Q: How does the starting minibinder sit on its target, a MarR family transcriptional regulator from Streptomycetaceae?

Target: MSSPPTATDTTLSRSPATAEPPVHDSELRYLLLAAQREGARQMTAQLRPFNLTPAQAEILLVLAERAPLTLAEVGRLIVCESGSPSRIVDTLTKRSLIDREPGQVDRRVVYLRLTPRGQELIPVLRGIDTQTDAMITDCLSRDEQAVMTRGLRRILSGTPSGTALAARFEHEK

Starting design: GGLSPSEKEKERRKRNYRKQAKAAKERAQELKDRLAKSTDPEYRRIFKIAIKHFLDFAKANEALAAE

The two are predicted to dock like this:
């Protein structure tokens, strides 16, 4: 399987150190898988002292920015879990981090809000998010971030996650 | 002259570790300020845990920057 690189090819590759290596078949797909898995492992470890999963943290942060929201609206805005967030919201409610309230216009509609206890966690969660964001931005130039973001938006276009991220980031500013 | 691309990347990583350590200390200080104003015993405990978390992260990054 492995062919040793010819000395000439290896030498030339090192000489133009700023040149991008060839993109191999499947490589982008595996890079995306690895990046997601590594990021999830890191986030899980950072949240463990607070007894929160990444999905729980995401819901709390979305509510901090956007509450009041219905369960369906939360589900359309998050990306950490597929499917309905109902069980996660139930867990956060049992932990007294989220409240359910009837709507003021239509009382049959149920809205979600952070409790005062949930609000106290937000500075901690924002700190963890900022820390994670910096690890990404410190690895990439602004141009690289723009190119990657543009490509990833194209890949995700028309998917539930792409719609969620567009609603959170592309139409807010 | 100057640094090779590999050496530039290593120096960039060390600068990033130092930057991350500094930012984590600033986050810990913000939480210390909140702790000083908090009266809820549960959230005082959570803030103490968070402060330790960010300071431990800062220390780990300082160690990486020194390698």
């Amino acid at each position: 399987m492995s062919s040793p690189p010819t000395a000439t090819d290896t030498t030339l590759s090192r000489s133009p150190a700023t040149a991008e290596p060839p993109v191999h078949d499947s490589e982008l797909r595996y890079l995306l898988l690895a990046a997601q898995r590594e990021g999830a492992r890191q986030m899980t470890a950072q949240l463990r002292p607070f007894n929160l999963t990444p999905a729980q943290a995401e819901i709390l942060l979305v509510l901090a920015e956007r509450a009041p929201l219905t369960l369906a609206e939360v589900g359309r805005l998050i990306v950490c879990e597929s499917g309905s967030p109902s069980r996660i919201v139930d867990t956060l409610t049992k932990r007294s981090l989220i409240d359910r309230e009837p709507g003021q216009v239509d009382r049959r509609v149920v809205y979600l809000r952070l409790t005062p206890r949930g609000q106290e966690l937000i500075p901690v969660l924002r700190g963890i998010d900022t820390q994670t964001d910096a690890m990404i931005t410190d690895c990439l130039s602004r141009d690289e971030q723009a190119v990657m973001t543009r490509g990833l938006r194209r890949i995700l276009s028309g998917t539930p996650s792409g719609t969620a991220l567009a609603a959170r980031f592309e139409h807010e500013k | 002259g100057g640094l090779s691309p590999s050496e530039k990347e290593k120096e960039r990583r060390k600068r990033n570790y130092r930057k991350q350590a500094k930012a984590a200390k600033e986050r810990a200080q913000e939480l210390k300020d909140r702790l000083a104003k908090s009266t809820d015993p549960e959230y005082r405990r959570i803030f103490k845990i968070a402060i330790k978390h960010f300071l431990d992260f800062a220390k780990a990054n300082e160690a990486l920057a020194a390698e």

A: Two binder helices lie against a mostly helical surface. The first reaches target residues from Pro123 to Asp138. The second covers the target's Phe50, Leu121 and Val124, with Arg117 at one end and Gln131 at the other. All structures and binding effects here are computed, and would need experiments to confirm them.

Q: Phe57, in the binder's second helix, rests against target Gln131. Would F57N strengthen the predicted grip?

A: No, predicted binding stays roughly where it was. Asn57 still meets Gln131, although binder His53 loses target Gln46. This contact apparently does not require a ring.

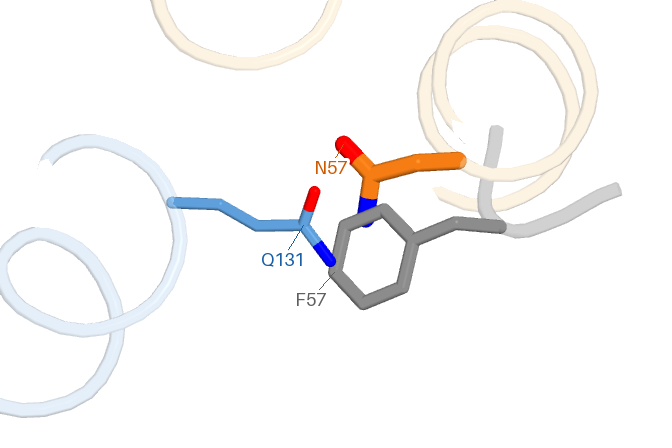
F57N beside target Gln131, with the old side chain gray, the new one orange and the target's residue blue. These views use one predicted model apiece and draw its polar contacts as dashes; the text goes by what most predictions agree on, which may be fewer bonds.

Q: Lys19, in the binder's first helix, forms a salt bridge with target Asp138. Does K19N impair modelled binding?

A: No, it is left intact. Asn19 makes no lasting contact with the target, which suggests that the bridge adds little.

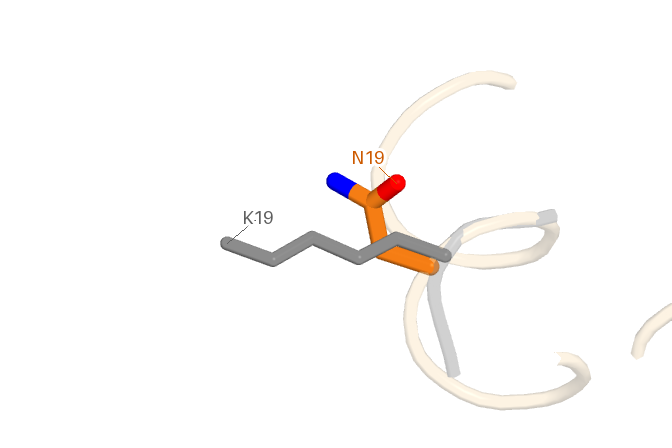
K19N, with the old binder superimposed on the new pose and no target residue near enough to draw.

Q: The binder's first-helix Asn16 grazes target Asp138. Up, down or flat: how does N16R affect predicted binding?

A: Flat. Arg16 lies against target Asp138 and Cys139, and binder Phe57 picks up target Met135, but the added contact brings no evident benefit.

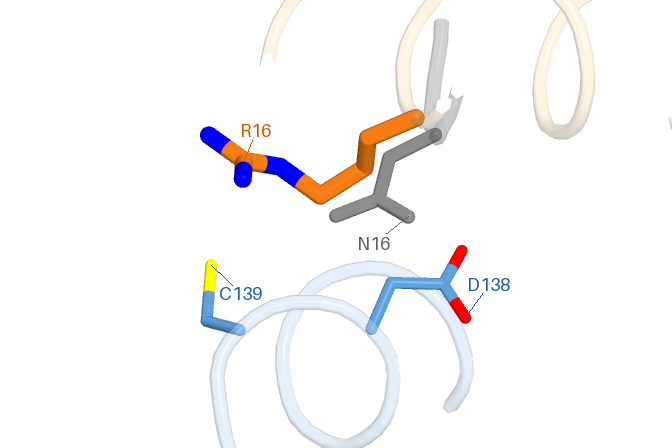
N16R with target Asp138 and Cys139.

Q: At the same position near Asp138, is N16H positive, negative or null for predicted affinity?

A: Null, most likely. His16 leans on target Asp138. As with arginine, closer contact here seems to count for little.

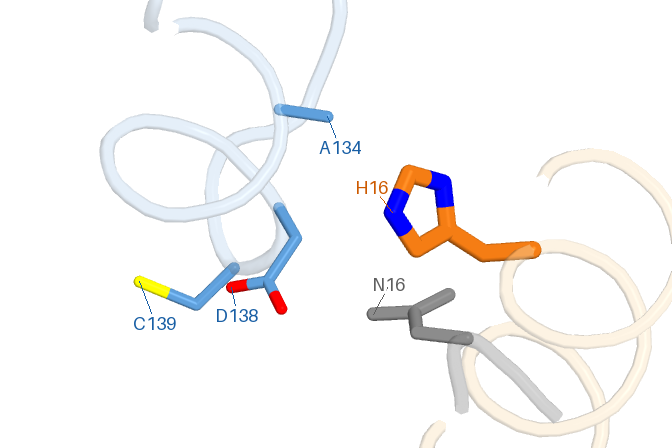
N16H with target Ala134, Asp138 and Cys139.

Q: Back at binder Lys19, bridged to target Asp138, how does K19Q fare against the baseline, still the starting design?

A: It fares better in the prediction and becomes the baseline. Gln19 has no stable target contact. Neither does asparagine, which brings no gain, so the contacts leave this improvement unexplained.

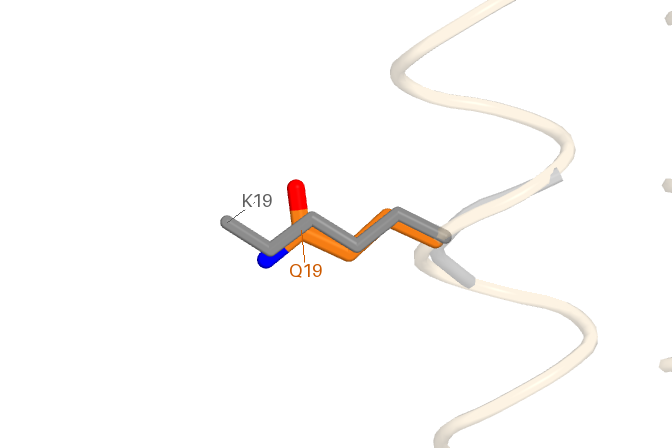
K19Q, with the old binder superimposed on the new pose and no target residue near enough to draw.

Q: Ile46, in the binder's second helix, touches target Phe50 and Leu121. Would I46V strengthen the modelled grip?

A: No, it is predicted to weaken it. Valine is one carbon smaller and only brushes those two residues, probably leaving their hydrophobic surface less well covered. A salt bridge from binder Arg34 to target Glu120 also disappears.

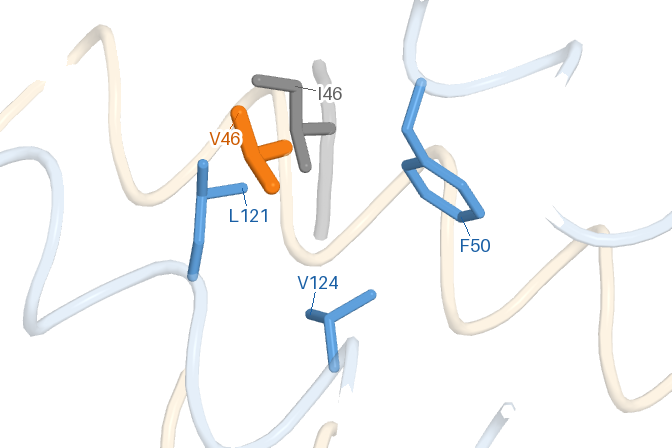
I46V with target Phe50, Leu121 and Val124.

Q: Does F57Y, at the binder ring lying on target Gln131, impair predicted binding?

A: No, it is left intact. Tyr57 keeps that contact, while binder Arg27 trades target Thr130 for a hydrogen bond to the backbone of target Pro123. Position 57 seems tolerant.

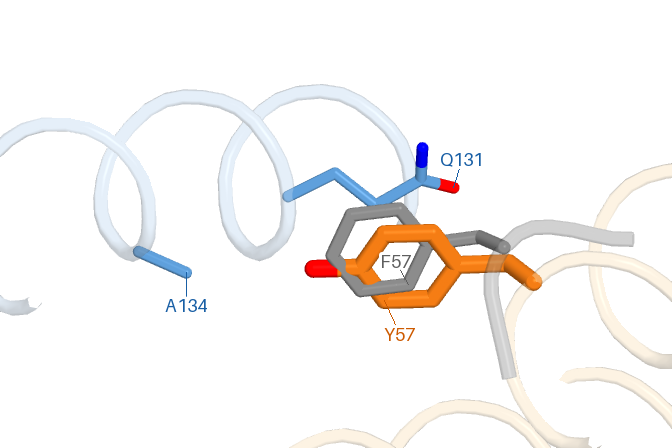
F57Y with target Gln131 and Ala134.

Q: The binder's second-helix Glu42 forms a salt bridge with target Arg117. Does E42Q send predicted binding up, down or leave it flat?

A: Down. Gln42 still touches and hydrogen-bonds to Arg117, but a neutral amide probably cannot replace the attraction between opposite charges. Elsewhere, binder Arg12 gains a hydrogen bond to the backbone of target Asp138, and binder Arg27 loses target Thr130.

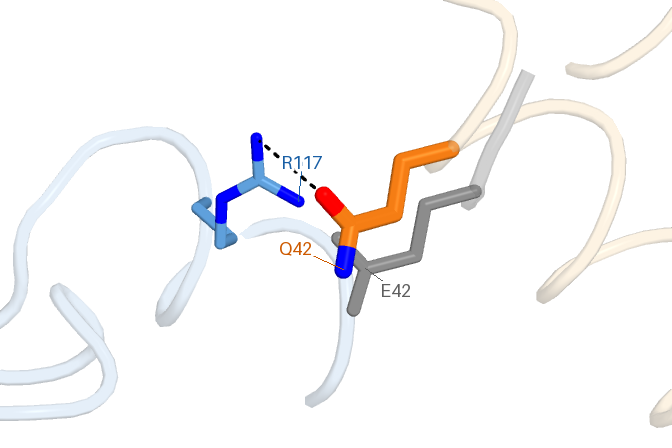
E42Q with target Arg117.

Q: Ala50, in the binder's second helix, sits against the target's Phe50 and Val124. How would you rate A50I for predicted affinity?

A: Strongly negative, most likely. The mutant has no reliably predicted placement, so its contacts cannot be read. A branched side chain may simply be too large for the space alanine occupies.

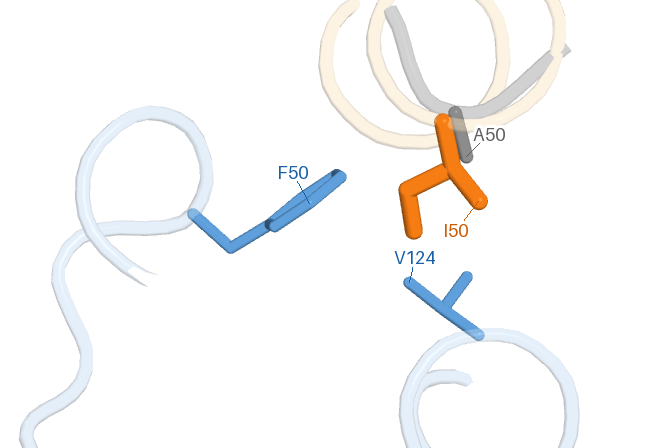
A50I laid onto the earlier design's pose, with target Phe50 and Val124.

Q: The binder's second-helix Phe54 covers target Val124, Gly127 and Gln131. How does F54Y fare against the baseline?

A: It is predicted to fare far worse, with no dependable bound arrangement. Glycine lets a ring come close to a helix backbone, and tyrosine's added hydroxyl may find neither room nor a hydrogen-bond partner there.

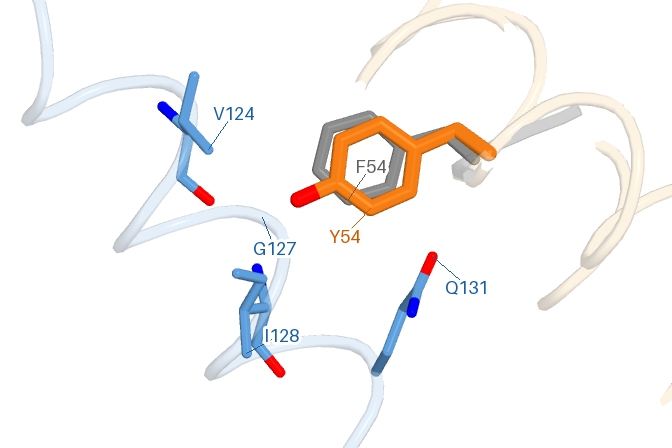
F54Y laid onto the earlier design's pose, with target Val124, Gly127, Ile128 and Gln131.

Q: Asp40, in the binder's loop, makes a salt bridge with target Arg117. Would D40W tighten the predicted grip?

A: No, the modelled grip weakens. Trp40 spreads across target Pro116, Arg117 and Glu120, but gives up the charge pair. Together with E42Q, this suggests that Arg117 is best met by acidic partners.

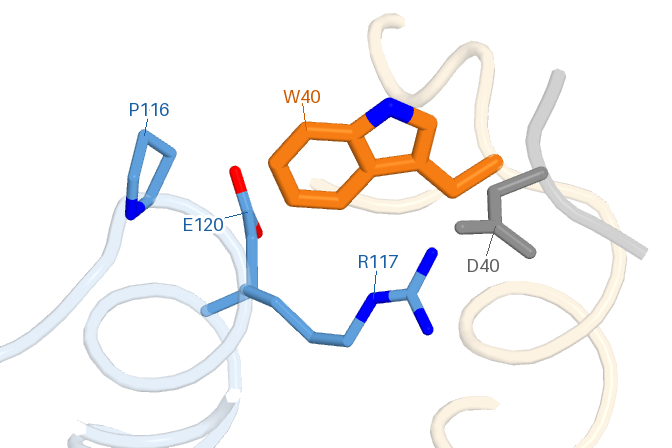
D40W with target Pro116, Arg117 and Glu120.

Q: The binder's first-helix Gln20 touches target Ala134. Does Q20W impair computed binding?

A: Yes, it is impaired. Yet Trp20 contacts target Ala134, Met135 and Asp138, hydrogen-bonding to the last, and binder Phe57 also reaches Met135. These added contacts do not explain the decline.

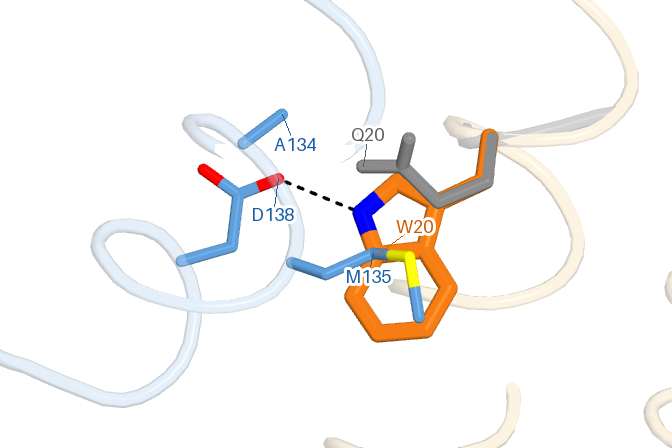
Q20W, with the old binder superimposed on the new pose, beside target Ala134, Met135 and Asp138.

Q: Return to binder Ala50, against target Phe50 and Val124. Is predicted binding up, down or flat with A50G?

A: Down. Gly50 hardly reaches target Phe50 and loses Val124, and glycine can also destabilize a helix. With isoleucine faring poorly too, alanine's methyl group appears well matched to this space.

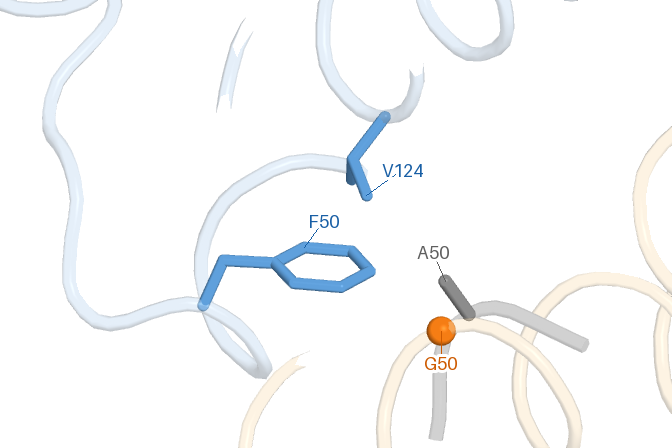
A50G with target Phe50 and Val124.

Q: Arg12, in the binder's first helix, has no consistent target contact in the baseline. Is R12N positive, negative or null for expected affinity?

A: Null, most likely. Asn12 has none either, so the change probably alters little at the interface.

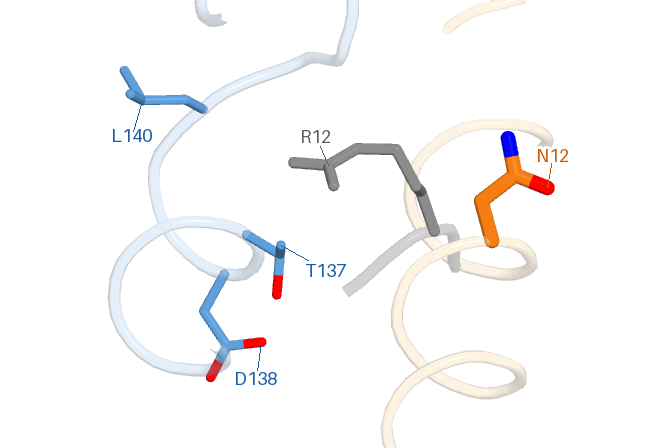
R12N with target Thr137, Asp138 and Leu140.

Q: How does I46H fare, replacing the binder isoleucine that lies on target Phe50 and Leu121?

A: Far worse than the baseline, by prediction, and its position on the target is uncertain. A polar ring probably suits this oily patch poorly. Taken with valine, it suggests a need for both reach and hydrophobicity.

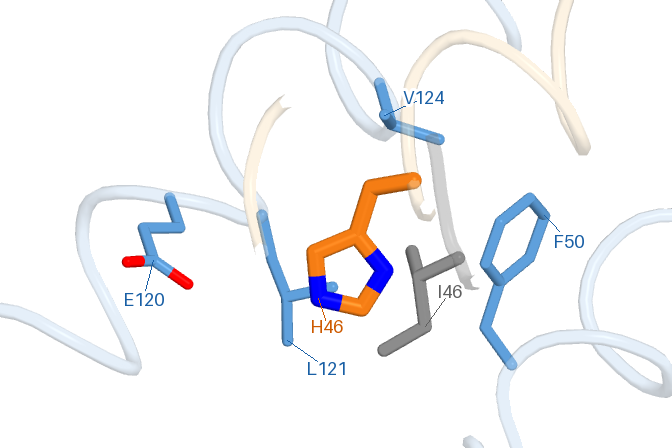
I46H with target Phe50, Glu120, Leu121 and Val124.

Q: The binder's second-helix Tyr43 touches target Arg117, Glu120 and Leu121, and hydrogen-bonds to the Arg117 backbone. Would Y43L strengthen the predicted grip?

A: Yes, predicted binding strengthens greatly, and Y43L joins K19Q in the baseline. Leu43 keeps the same neighbors without the hydrogen bond. Binder Arg27 shifts from target Thr130 to Pro123, and target Gln131 gains binder His53 while losing Phe54. The smaller leucine may let the helices settle more comfortably.

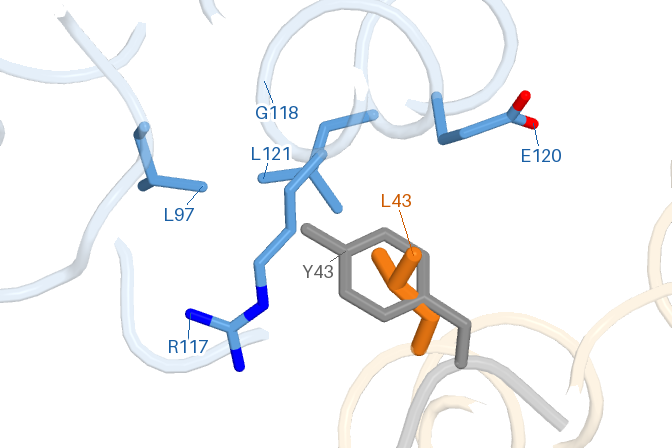
Y43L with target Leu97, Arg117, Gly118, Glu120 and Leu121.

Q: His53, in the binder's second helix, now touches and hydrogen-bonds to target Gln131. Does H53K impair modelled binding?

A: No, it improves predicted binding and is carried forward. Lys53 lies against target Ile128, plausibly through its long hydrocarbon stem. Binder Arg27 now hydrogen-bonds to Gln131 and returns from Pro123 to Thr130, while binder Ile46 gains target Val124. Binder Tyr17 and Gln20 lose target Asp138 and Ala134, respectively. The benefit may come from this wider rearrangement.

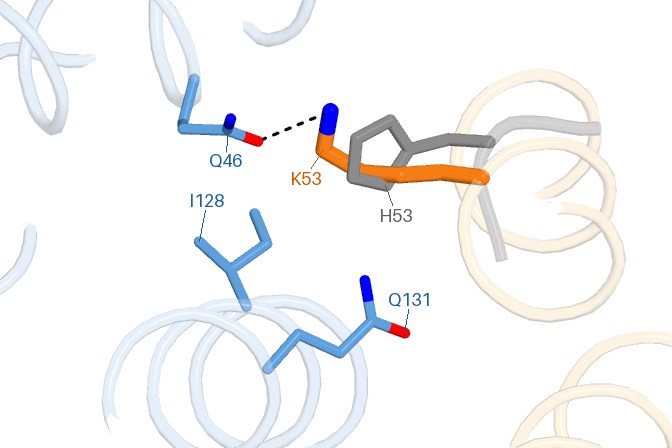
H53K with target Gln46, Ile128 and Gln131.

Q: The binder's first-helix Arg27 lies along target Gly127 and Thr130 and hydrogen-bonds to Gln131. Up, down or flat for R27Q?

A: Flat, in the prediction. Gln27 only skims those residues and target Arg126. Binder Gln20 regains target Ala134, while binder Ile49, Lys53 and Phe57 lose target Pro49, Ile128 and Ala134, respectively. The contacts do not explain why this costs so little.

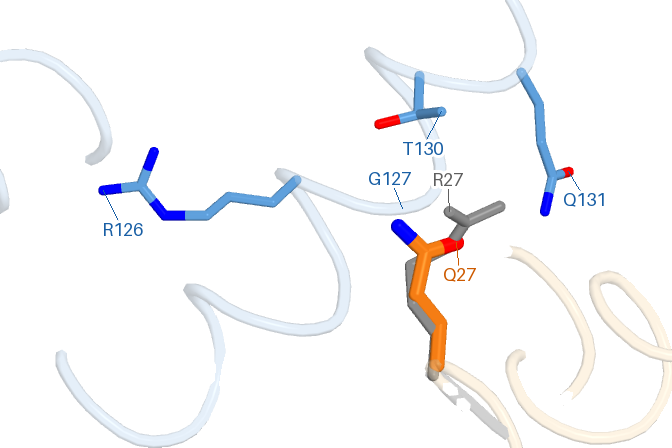
R27Q with target Arg126, Gly127, Thr130 and Gln131.

Q: Arg34, in the binder's first helix, forms a salt bridge with target Glu120. How would you rate R34I for predicted affinity?

A: Strongly negative, most likely. Ile34 merely grazes target Pro123, which binder Leu31 now touches too. Binder Arg27 loses its hydrogen bond to target Gln131, and binder Ile49 and Lys53 lose target Pro49 and Ile128. The bridge may help hold the wider interface in place.

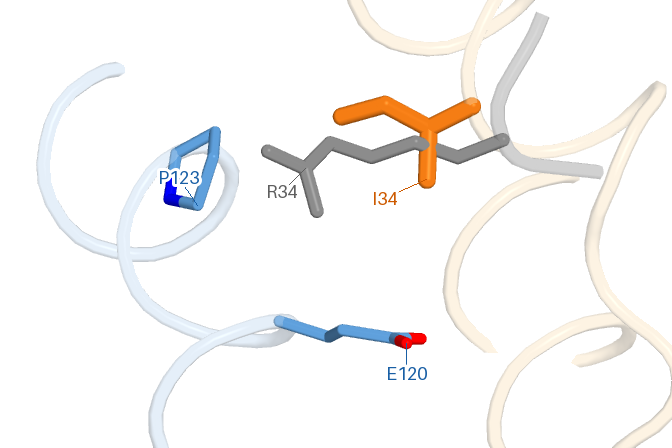
R34I with target Glu120 and Pro123.

Q: Which design comes out best overall?

A: K19Q+Y43L+H53K, which is predicted to bind far better than the start and has a confidently modelled interface.

Final design: GGLSPSEKEKERRKRNYRQQAKAAKERAQELKDRLAKSTDPELRRIFKIAIKKFLDFAKANEALAAE

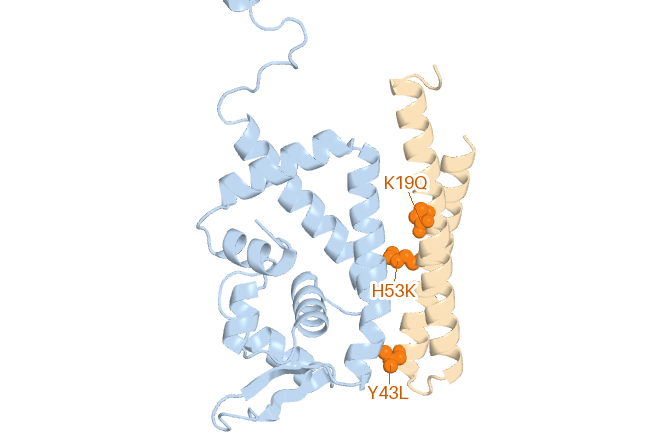
The final complex, with the target pale blue, the binder pale orange and the side chains that differ from the start as orange spheres.

Q: What does this target want from a binder?

A: The predictions favor a closely fitted hydrophobic face on the binder's second helix. That means leucine at 43 against target Leu121, isoleucine at 46 and alanine at 50 against target Phe50 and Val124, and phenylalanine at 54 over target Gly127. Around that core, they favor complementary charges: binder Asp40 and Glu42 near target Arg117, and binder Arg34 opposite target Glu120. They also prefer binder Lys53 beside target Ile128 and, for unclear reasons, binder Gln19. Binder positions 12, 16, 27 and 57 tolerate the changes tried.

The predictions argue against shortening binder Ile46 or making it polar, enlarging or removing the Ala50 side chain, adding a hydroxyl to Phe54, or neutralizing the partners of target Arg117 and Glu120. They also disfavor tryptophan at binder positions 20 and 40, despite its extra contacts. Fit and charge appear to matter more here than how much surface is touched.